Interviewer: How does a nanobody grip a site where greasy side chains lie among charged groups and exposed backbone? The target is a DUF1064 domain-containing protein from Parasutterella, possibly just one domain of it.

Target sequence: MNKTETAFAAMLETRKRSGEIVDYWFEAVSFKIADNQCRYTPDFLVLLNDMSLVVFEVKGSFRIIADDAKVKCKVFSSKYPLQLYIVAPRPKKVGAGWECLSYTDEQPPINLN

Starting nanobody: QVQLQESGGGLVMTGGSLRLSCAVSGRTSSILIMAWFRQAPGKEREFVSGMLWASEASYSADSVKDRFTISRDKTKNTVYLQMNSLKPEDTAVYYCAARDPEGSNRVNASSYYAYWGQGTQVTVSS

Predicted complex (target, then binder):
Amino acid sequence: MNKTETAFAAMLETRKRSGEIVDYWFEAVSFKIADNQCRYTPDFLVLLNDMSLVVFEVKGSFRIIADDAKVKCKVFSSKYPLQLYIVAPRPKKVGAGWECLSYTDEQPPINLN
Amino acid sequence: QVQLQESGGGLVMTGGSLRLSCAVSGRTSSILIMAWFRQAPGKEREFVSGMLWASEASYSADSVKDRFTISRDKTKNTVYLQMNSLKPEDTAVYYCAARDPEGSNRVNASSYYAYWGQGTQVTVSS
Repeated sequence: MNKTETAFAAMLETRKRSGEIVDYWFEAVSFKIADNQCRYTPDFLVLLNDMSLVVFEVKGSFRIIADDAKVKCKVFSSKYPLQLYIVAPRPKKVGAGWECLSYTDEQPPINLN
Repeated sequence: QVQLQESGGGLVMTGGSLRLSCAVSGRTSSILIMAWFRQAPGKEREFVSGMLWASEASYSADSVKDRFTISRDKTKNTVYLQMNSLKPEDTAVYYCAARDPEGSNRVNASSYYAYWGQGTQVTVSS
């Protein structure tokens, strides 16, 4: 777990303790996305209070996302019913918290501020 | 195809404990979630406890959260429900169920579970 992932995990732990989420797991499930051992392991799996599962992919910056990472995320989002949110720390001059994007344009189900 | 068979049900006194077993056979590589559901007479089937197959991360309905624990034995392909501090309200037929990742991200929605056992009766007497 790198420093950025550790920071996101610390935020998720706060949300779990406050009751905003039921639980979370780091790299808990590897999903098949294509034949020949093509798999995707999201950074975080989160169980929400409505008993829905969602996943988060943590990046240091949206400016530097590798092409193969983008492909894996898009294939996962099209193949599985779990909503995928890609998060990165806000630039320091903007403030604390996390920026978020989703391939379905849905708002993230947790407070990222 | 996945086949499920429950065992371990029976009569138990209030405050007692019981462990249910679910034998899992067939093509287990497609399983995302194993879960226990229960149904009392005249009531809808309700979610009890679930587990991610690969990681064994588990979660339970609020009504049983501190009393029931789901687990698995990888060597026997068996899923367990350990039930402690049983109450008369826990009286029901208990079902083992399995689902793949299709359909919905809701882990408690019984309509998205493709594979079911025949059920085992648990009766909690006062």

Designer: It has to cover the nonpolar surface while giving partners to any polar groups it buries. At the start, the binder's CDR2 lies against target Trp25, Ala28, Leu45, Leu47 and Met51. Its CDR3 follows the target from Asp50 to Leu53 and also reaches Tyr80 and Leu82. Numbering runs sequentially along each chain, with no antibody scheme, and all mutations are in the binder. Every structure and outcome here is a model's prediction, untested by experiment.

Interviewer: Is Leu52Trp in CDR2, with Arg106Leu in CDR3, expected to enhance or reduce affinity?

Designer: It is expected to reduce it greatly. Leu52 originally rests on target Leu45, while Arg106 makes a salt bridge and a backbone hydrogen bond with target Asp50. The variant has no reliable pose. Leucine cannot replace those polar bonds, and tryptophan may crowd its neighbours, but I can't separate the two effects.

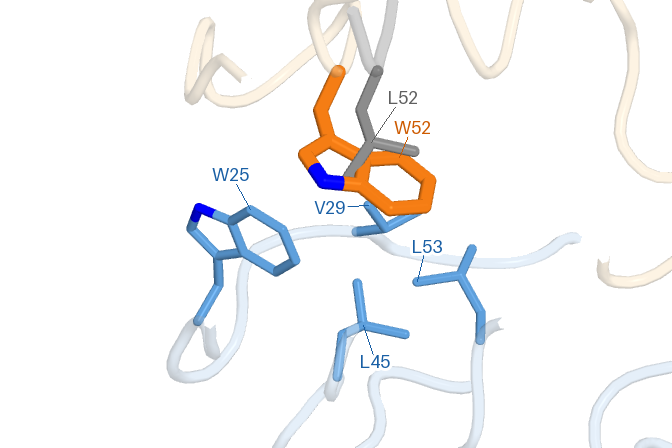
Leu52Trp near target Trp25, Val29, Leu45 and Leu53, with the old side chain gray, the new one orange and target residues blue. These views use one predicted model apiece and draw its polar contacts as dashes; the text counts only contacts that most of the models share.

Interviewer: With Asn108Met in CDR3, is binding tightened or loosened?

Designer: Much loosened, by the look of it. Asn108 sits against target Met51, and with methionine the model cannot place the binder confidently. A greasy neighbour doesn't guarantee that a greasier side chain fits. Perhaps the short, polar asparagine helps shape the loop.

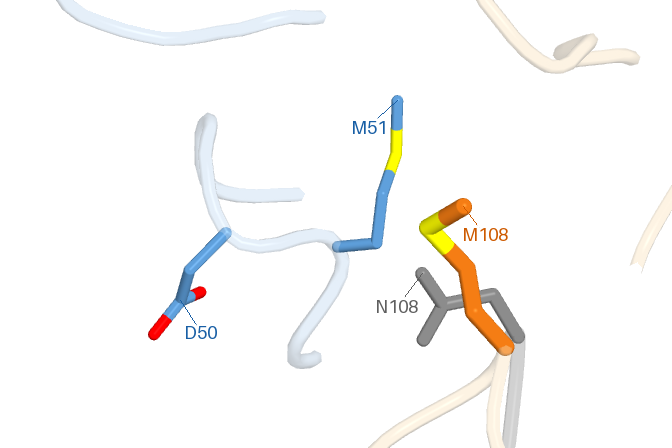
Asn108Met beside target Asp50 and Met51.

Interviewer: How does Glu102Asp, also in CDR3, change affinity?

Designer: It probably lowers it. Glu102 only grazes target Pro81, yet shortening it while keeping its charge leaves the pose uncertain. So faint a contact doesn't explain the result.

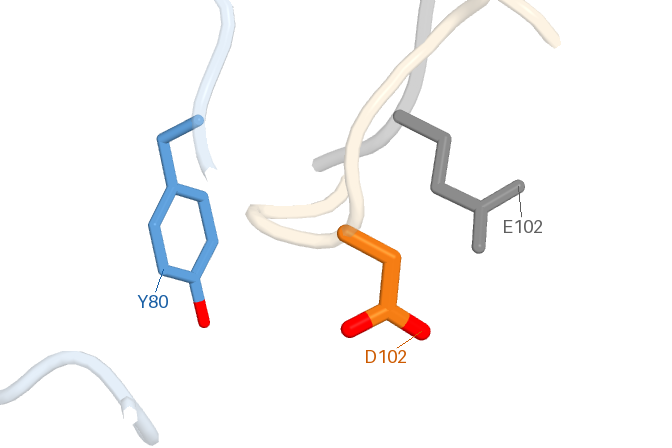
Glu102Asp near target Tyr80.

Interviewer: Should Ala54Gln and Ala57Pro, together in CDR2, enhance or reduce affinity?

Designer: They are expected to enhance it, and this becomes the best design so far. Ala54 has no lasting contact, whereas glutamine reaches target Arg39 with a hydrogen bond. Ala57 touches only target Trp25, while proline adds Ala28, Val29 and Leu45. Its ring may both fill that nonpolar patch and stiffen the loop. A few packing contacts are lost elsewhere, and the credit belongs to the pair.

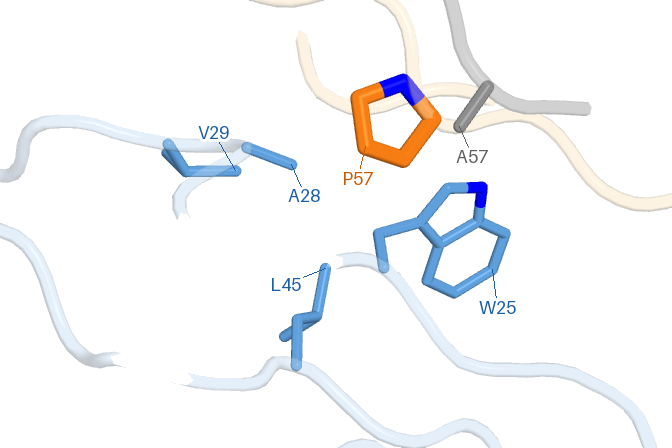
Ala57Pro with target Trp25, Ala28, Val29 and Leu45.

Interviewer: Does Pro101Lys in CDR3 tighten or loosen binding?

Designer: It appears to loosen it. Proline lies against target Tyr80. Lysine moves instead to target Val29 and Phe31 and hydrogen-bonds to the Ser30 backbone, but brings its positive charge near Arg39. Binder Ser55 also loses a hydrogen bond to the backbone of target Ala28. Those costs may outweigh the new contacts.

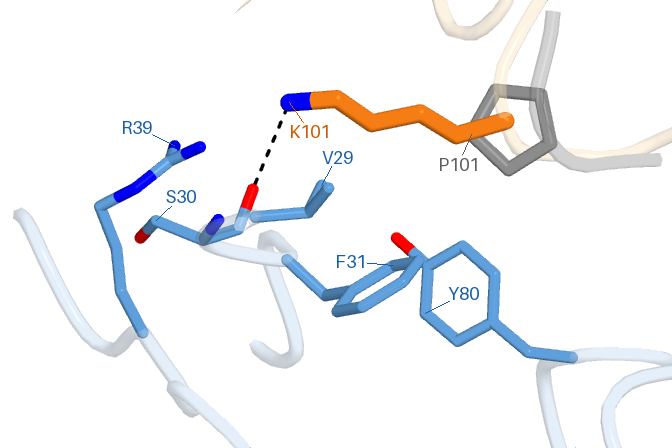
Pro101Lys with target Val29, Ser30, Phe31, Arg39 and Tyr80, the old binder laid onto the new pose.

Interviewer: What does Ala109Ile in CDR3 do to affinity?

Designer: It probably raises it, so Ile109 joins Gln54 and Pro57 in the best design so far. Neither alanine nor isoleucine holds a contact with the target. The larger side chain might brace the loop from within, but that is a guess.

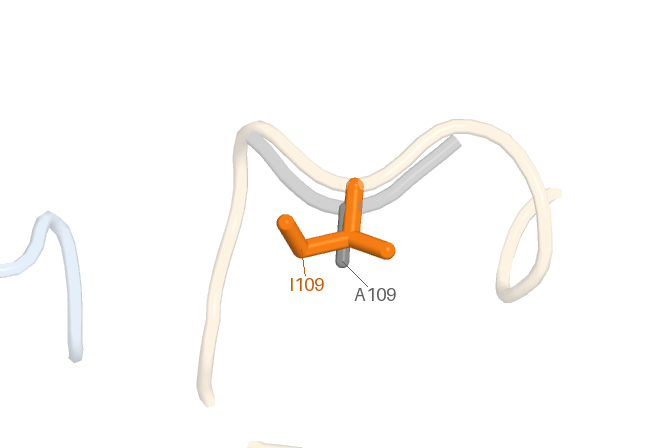
Ala109Ile, with no target residue close enough to be drawn.

Interviewer: With Ile109 in place, is Pro101Lys expected to be enhancing or reducing?

Designer: It is expected to be reducing. This time lysine keeps proline's contact with target Tyr80, but approaches target Lys79, and the Ser55 hydrogen bond goes again. Both placements put it near a like charge, which suggests that this spot suits a compact, neutral residue better.

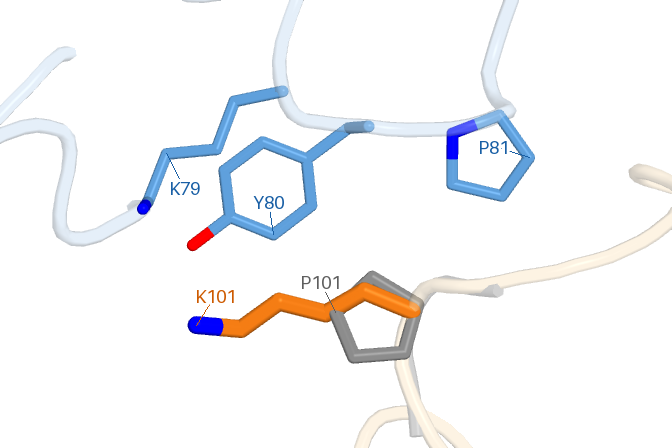
Pro101Lys near target Lys79, Tyr80 and Pro81.

Interviewer: With Arg106Lys alone, is binding tightened or loosened?

Designer: Sharply loosened, it seems. Arginine packs against target Asp50 and Ser52 and forms a salt bridge with Asp50, while the lysine variant finds no convincing pose. Positive charge alone is apparently insufficient. Arginine's longer reach and flat tip, with its several hydrogen-bond donors, may be what counts.

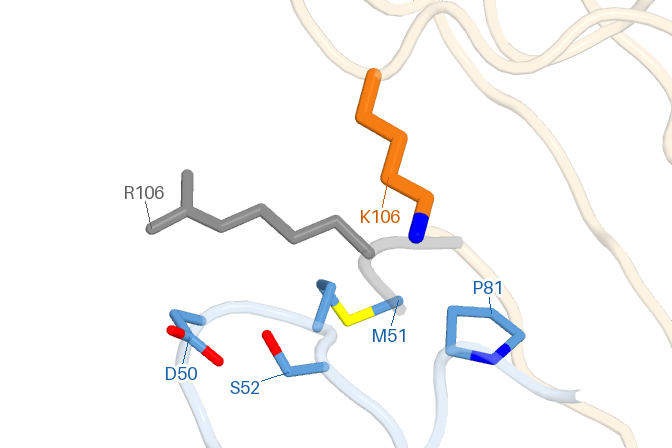
Arg106Lys with target Asp50, Met51, Ser52 and Pro81, the variant laid onto the earlier design's pose.

Interviewer: How do Ser55Trp and Pro57Trp, both in CDR2, change affinity?

Designer: They probably lower it a great deal. Trp55 trades serine's hydrogen bond to the target Ala28 backbone for one to Ser30, and covers Val29 and Phe31. Trp57 keeps target Trp25 and Leu45, leaves Ala28 and Val29, and reaches Leu53. Meanwhile, binder Pro101 leaves target Tyr80, and binder Asn105 loses its backbone pairing with target Leu53. I infer that the added bulk in CDR2 pries CDR3 out of position.

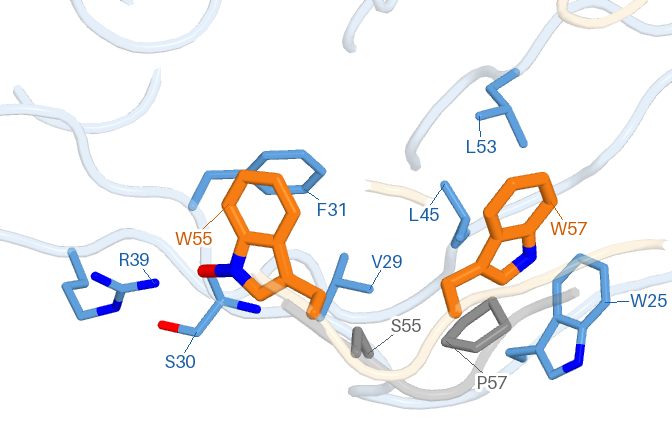
Ser55Trp and Pro57Trp among target Trp25, Val29, Ser30, Phe31, Arg39, Leu45 and Leu53.

Interviewer: Is Arg99Leu with Arg106Lys, both in CDR3, expected to enhance or reduce affinity?

Designer: The pair is expected to reduce it heavily. Arg99 merely brushes target Pro81, Arg106 holds target Asp50, and without them no dependable pose emerges. Arg106Lys does as much by itself, so this says little about Leu99.

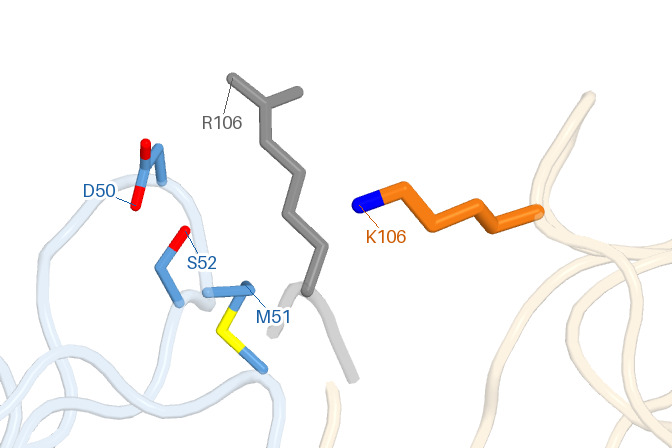
Arg106Lys with target Asp50, Met51 and Ser52, the variant laid onto the earlier design's pose.

Interviewer: Do Leu52Tyr in CDR2 and Arg99Lys in CDR3 tighten or loosen binding?

Designer: They look to loosen it considerably. Binder Leu52 now rests on target Val29. Tyrosine lies instead against target Trp25, Leu45 and Leu53, and binder Pro57 loses Leu45. Lys99 gives up arginine's faint touch on target Pro81. An aromatic ring at position 52 may compete for space, though both variants carrying one also have a second mutation.

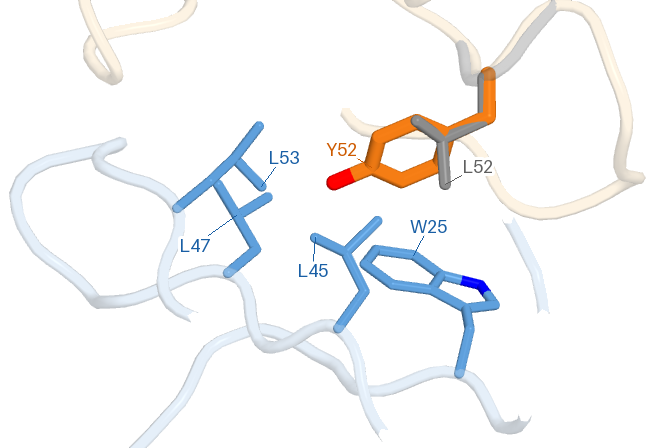
Leu52Tyr with target Trp25, Leu45, Leu47 and Leu53, the old binder laid onto the new pose.

Interviewer: How does Glu56Gly in CDR2 change affinity?

Designer: It probably raises it, and Gly56 is carried forward in the best design so far. Neither residue has a stable target contact, but the surroundings rearrange. Binder Gln54 and Leu32, from CDR1, gain target Val29, and binder Leu52 gains target Trp25. Pro57 lets go of target Ala28 and Leu45, and Arg106 stops packing against Asp50. Glycine allows backbone angles that other residues resist, which may let the loop settle better.

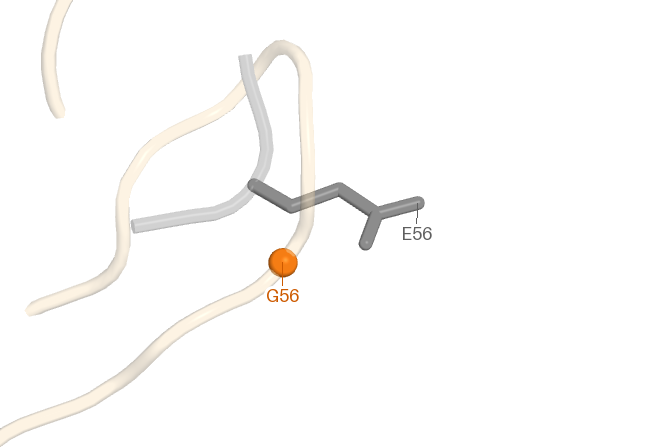
Glu56Gly, with no target residue close enough to be drawn.

Interviewer: Would Tyr59Leu in CDR2 be affinity-enhancing or affinity-reducing?

Designer: It is expected to be strongly reducing. Tyrosine spans target Trp25, Leu47 and Met51. Leucine keeps the latter two but misses Trp25, and binder Val107 loses target Leu47. This broad patch seems to need the reach of a ring as well as nonpolar character.

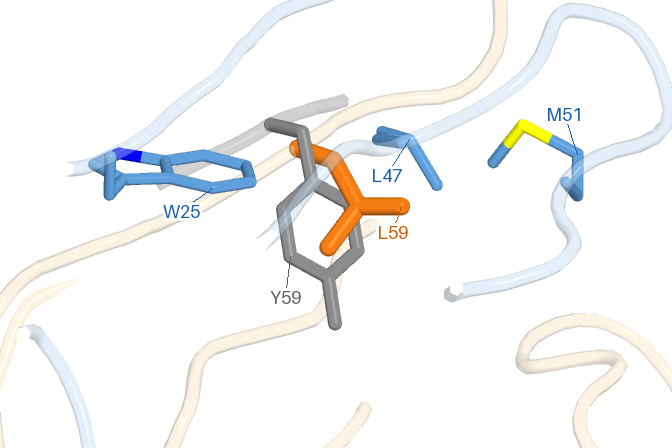
Tyr59Leu against target Trp25, Leu47 and Met51.

Interviewer: With Gln54Ile, is binding tightened or loosened?

Designer: Loosened, by the look of it. In the current design, glutamine lies on target Val29 and hydrogen-bonds to the Ser30 backbone. Isoleucine preserves the packing, but its side chain cannot make that bond. Binder Leu32 also slips off target Val29, and Leu52 off Trp25. The amide may help hold this region in place.

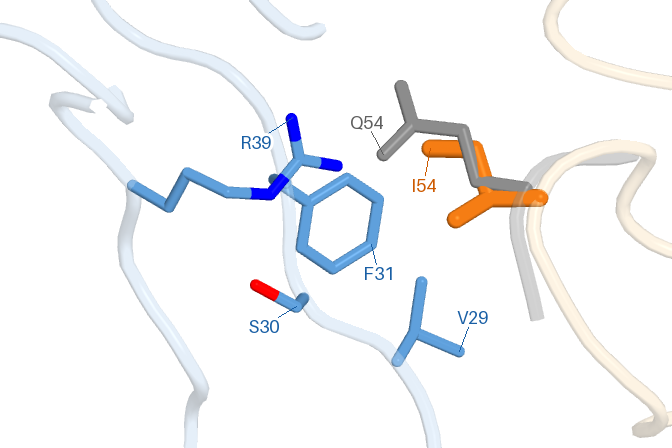
Gln54Ile with target Val29, Ser30, Phe31 and Arg39, the old binder laid onto the new pose.

Interviewer: And how does Gln54Glu change affinity?

Designer: It probably lowers it. Glutamate forms a salt bridge with target Arg39, but gives up glutamine's contacts with Val29 and Ser30. Binder Leu32 loses target Val29 and Phe31, and Leu52 loses Trp25. Like isoleucine, glutamate has no side-chain hydrogen-bond donor, and the salt bridge apparently doesn't compensate.

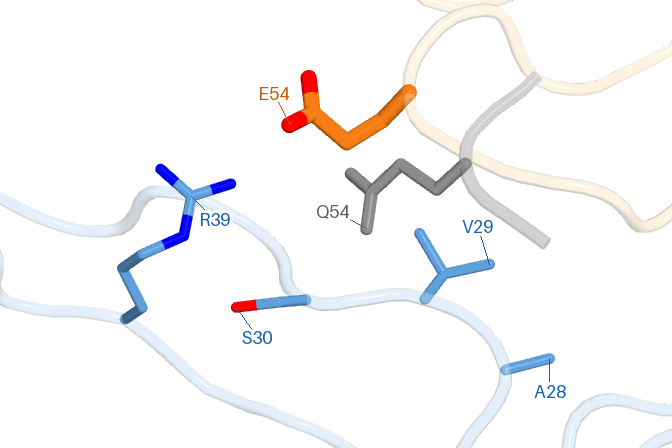
Gln54Glu near target Ala28, Val29, Ser30 and Arg39.

Interviewer: Is Gln54Glu combined with Pro101Ala expected to enhance or reduce affinity?

Designer: It is expected to reduce it greatly. Glutamate makes the same trade for target Arg39. Pro101 by now touches both target Phe31 and Tyr80, and alanine keeps only Tyr80. The drop is larger than with Gln54Glu alone, suggesting that proline's packing or rigidity matters, at least in this combination.

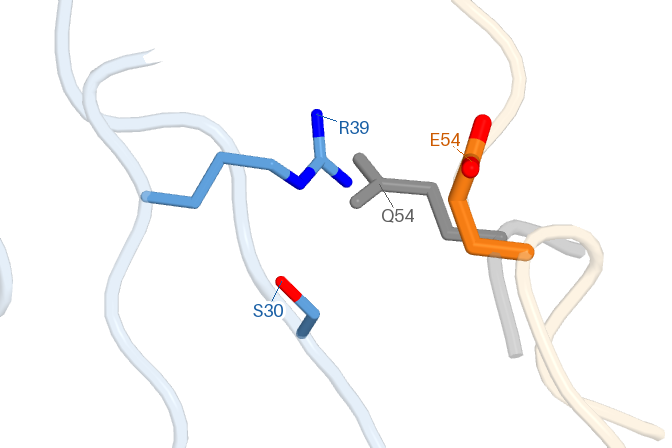
Gln54Glu with target Ser30 and Arg39, the old binder laid onto the new pose.

Interviewer: With Tyr59Asp in CDR2 and Ser104Leu in CDR3, is binding tightened or loosened?

Designer: Seemingly much loosened. Tyr59 covers target Trp25, Leu47 and Met51, Ser104 only skims target Pro81, and the variant has no trustworthy pose. A short, charged side chain is a poor match for that greasy patch. Given Tyr59Leu, I suspect the loss of the ring, though Leu104 may contribute.

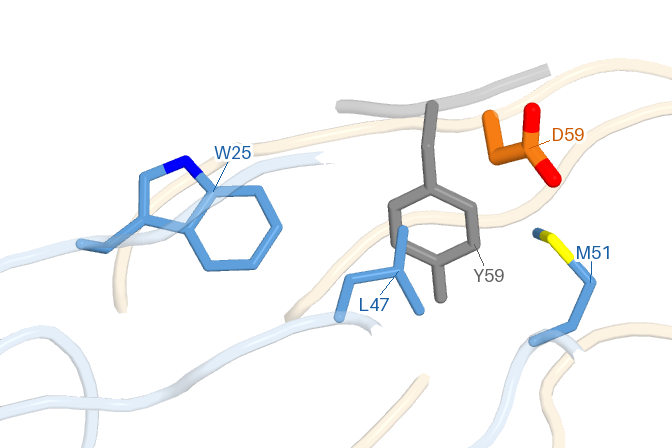
Tyr59Asp near target Trp25, Leu47 and Met51.

Interviewer: What does Gly103Glu in CDR3 do to affinity?

Designer: It probably lowers it steeply. Both residues hardly touch target Pro81, but the pose shifts. Binder Asn105 loses its packing on target Ser52 and its hydrogen bonds to the Leu53 backbone, while binder Tyr112 moves onto Ser52. Glycine may permit the turn that presents Asn105 to the target strand.

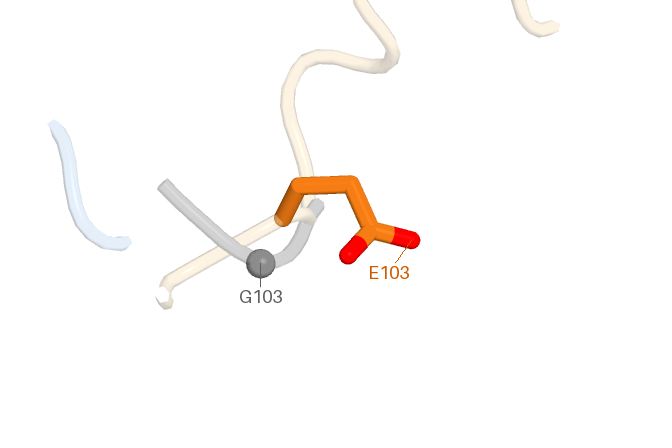
Gly103Glu, with no target residue close enough to be drawn.

Interviewer: Which design comes out best overall?

Designer: The one carrying Ala54Gln, Glu56Gly, Ala57Pro and Ala109Ile. It is predicted to bind far better than the start, with a confidently modelled interface.

Final nanobody: QVQLQESGGGLVMTGGSLRLSCAVSGRTSSILIMAWFRQAPGKEREFVSGMLWQSGPSYSADSVKDRFTISRDKTKNTVYLQMNSLKPEDTAVYYCAARDPEGSNRVNISSYYAYWGQGTQVTVSS

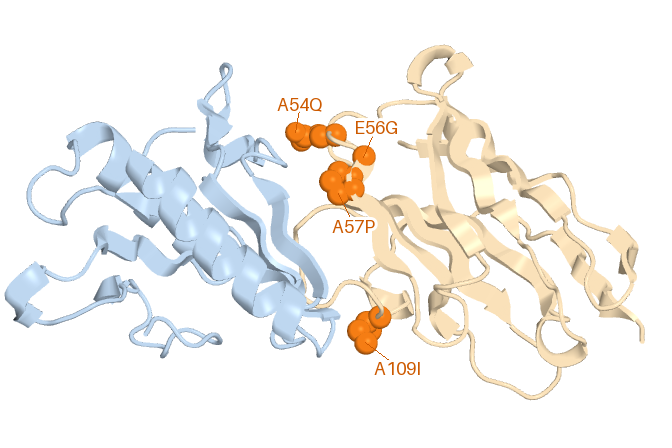
The whole final complex, with the target pale blue, the binder pale orange and side chains that differ from the start as orange spheres.

Interviewer: So what does this target want from a binder?

Designer: The predictions favor a CDR3 that pairs with the target's backbone, Asn105 with Leu53 and Val107 with Met51. They favor arginine at binder position 106, facing target Asp50, with Asn108 against target Met51. Compact Pro101 meets target Phe31 and Tyr80, followed by Glu102 on Tyr80 and a glycine at 103.

In CDR2, they favor the aromatic Tyr59 across target Trp25, Leu47 and Met51, with framework Phe47 also on Met51. Binder Leu32, Leu52 and Pro57 supply moderately sized nonpolar cover over target Trp25, Val29 and Phe31. Neutral, polar Gln54 and Ser55 bond to the target's backbone at Ser30 and Ala28. Gly56 and Ile109 are favored without steady target contacts, perhaps through loop shape.

They argue against lysine at binder positions 101 or 106, methionine at 108, shortening Glu102, and losing the ring at 59 or the amide at 54. Extra aromatic bulk in CDR2 also looks risky, although it appears only in paired mutations. Above all, they favor preserving the backbone hydrogen bonds over adding a contact that displaces them.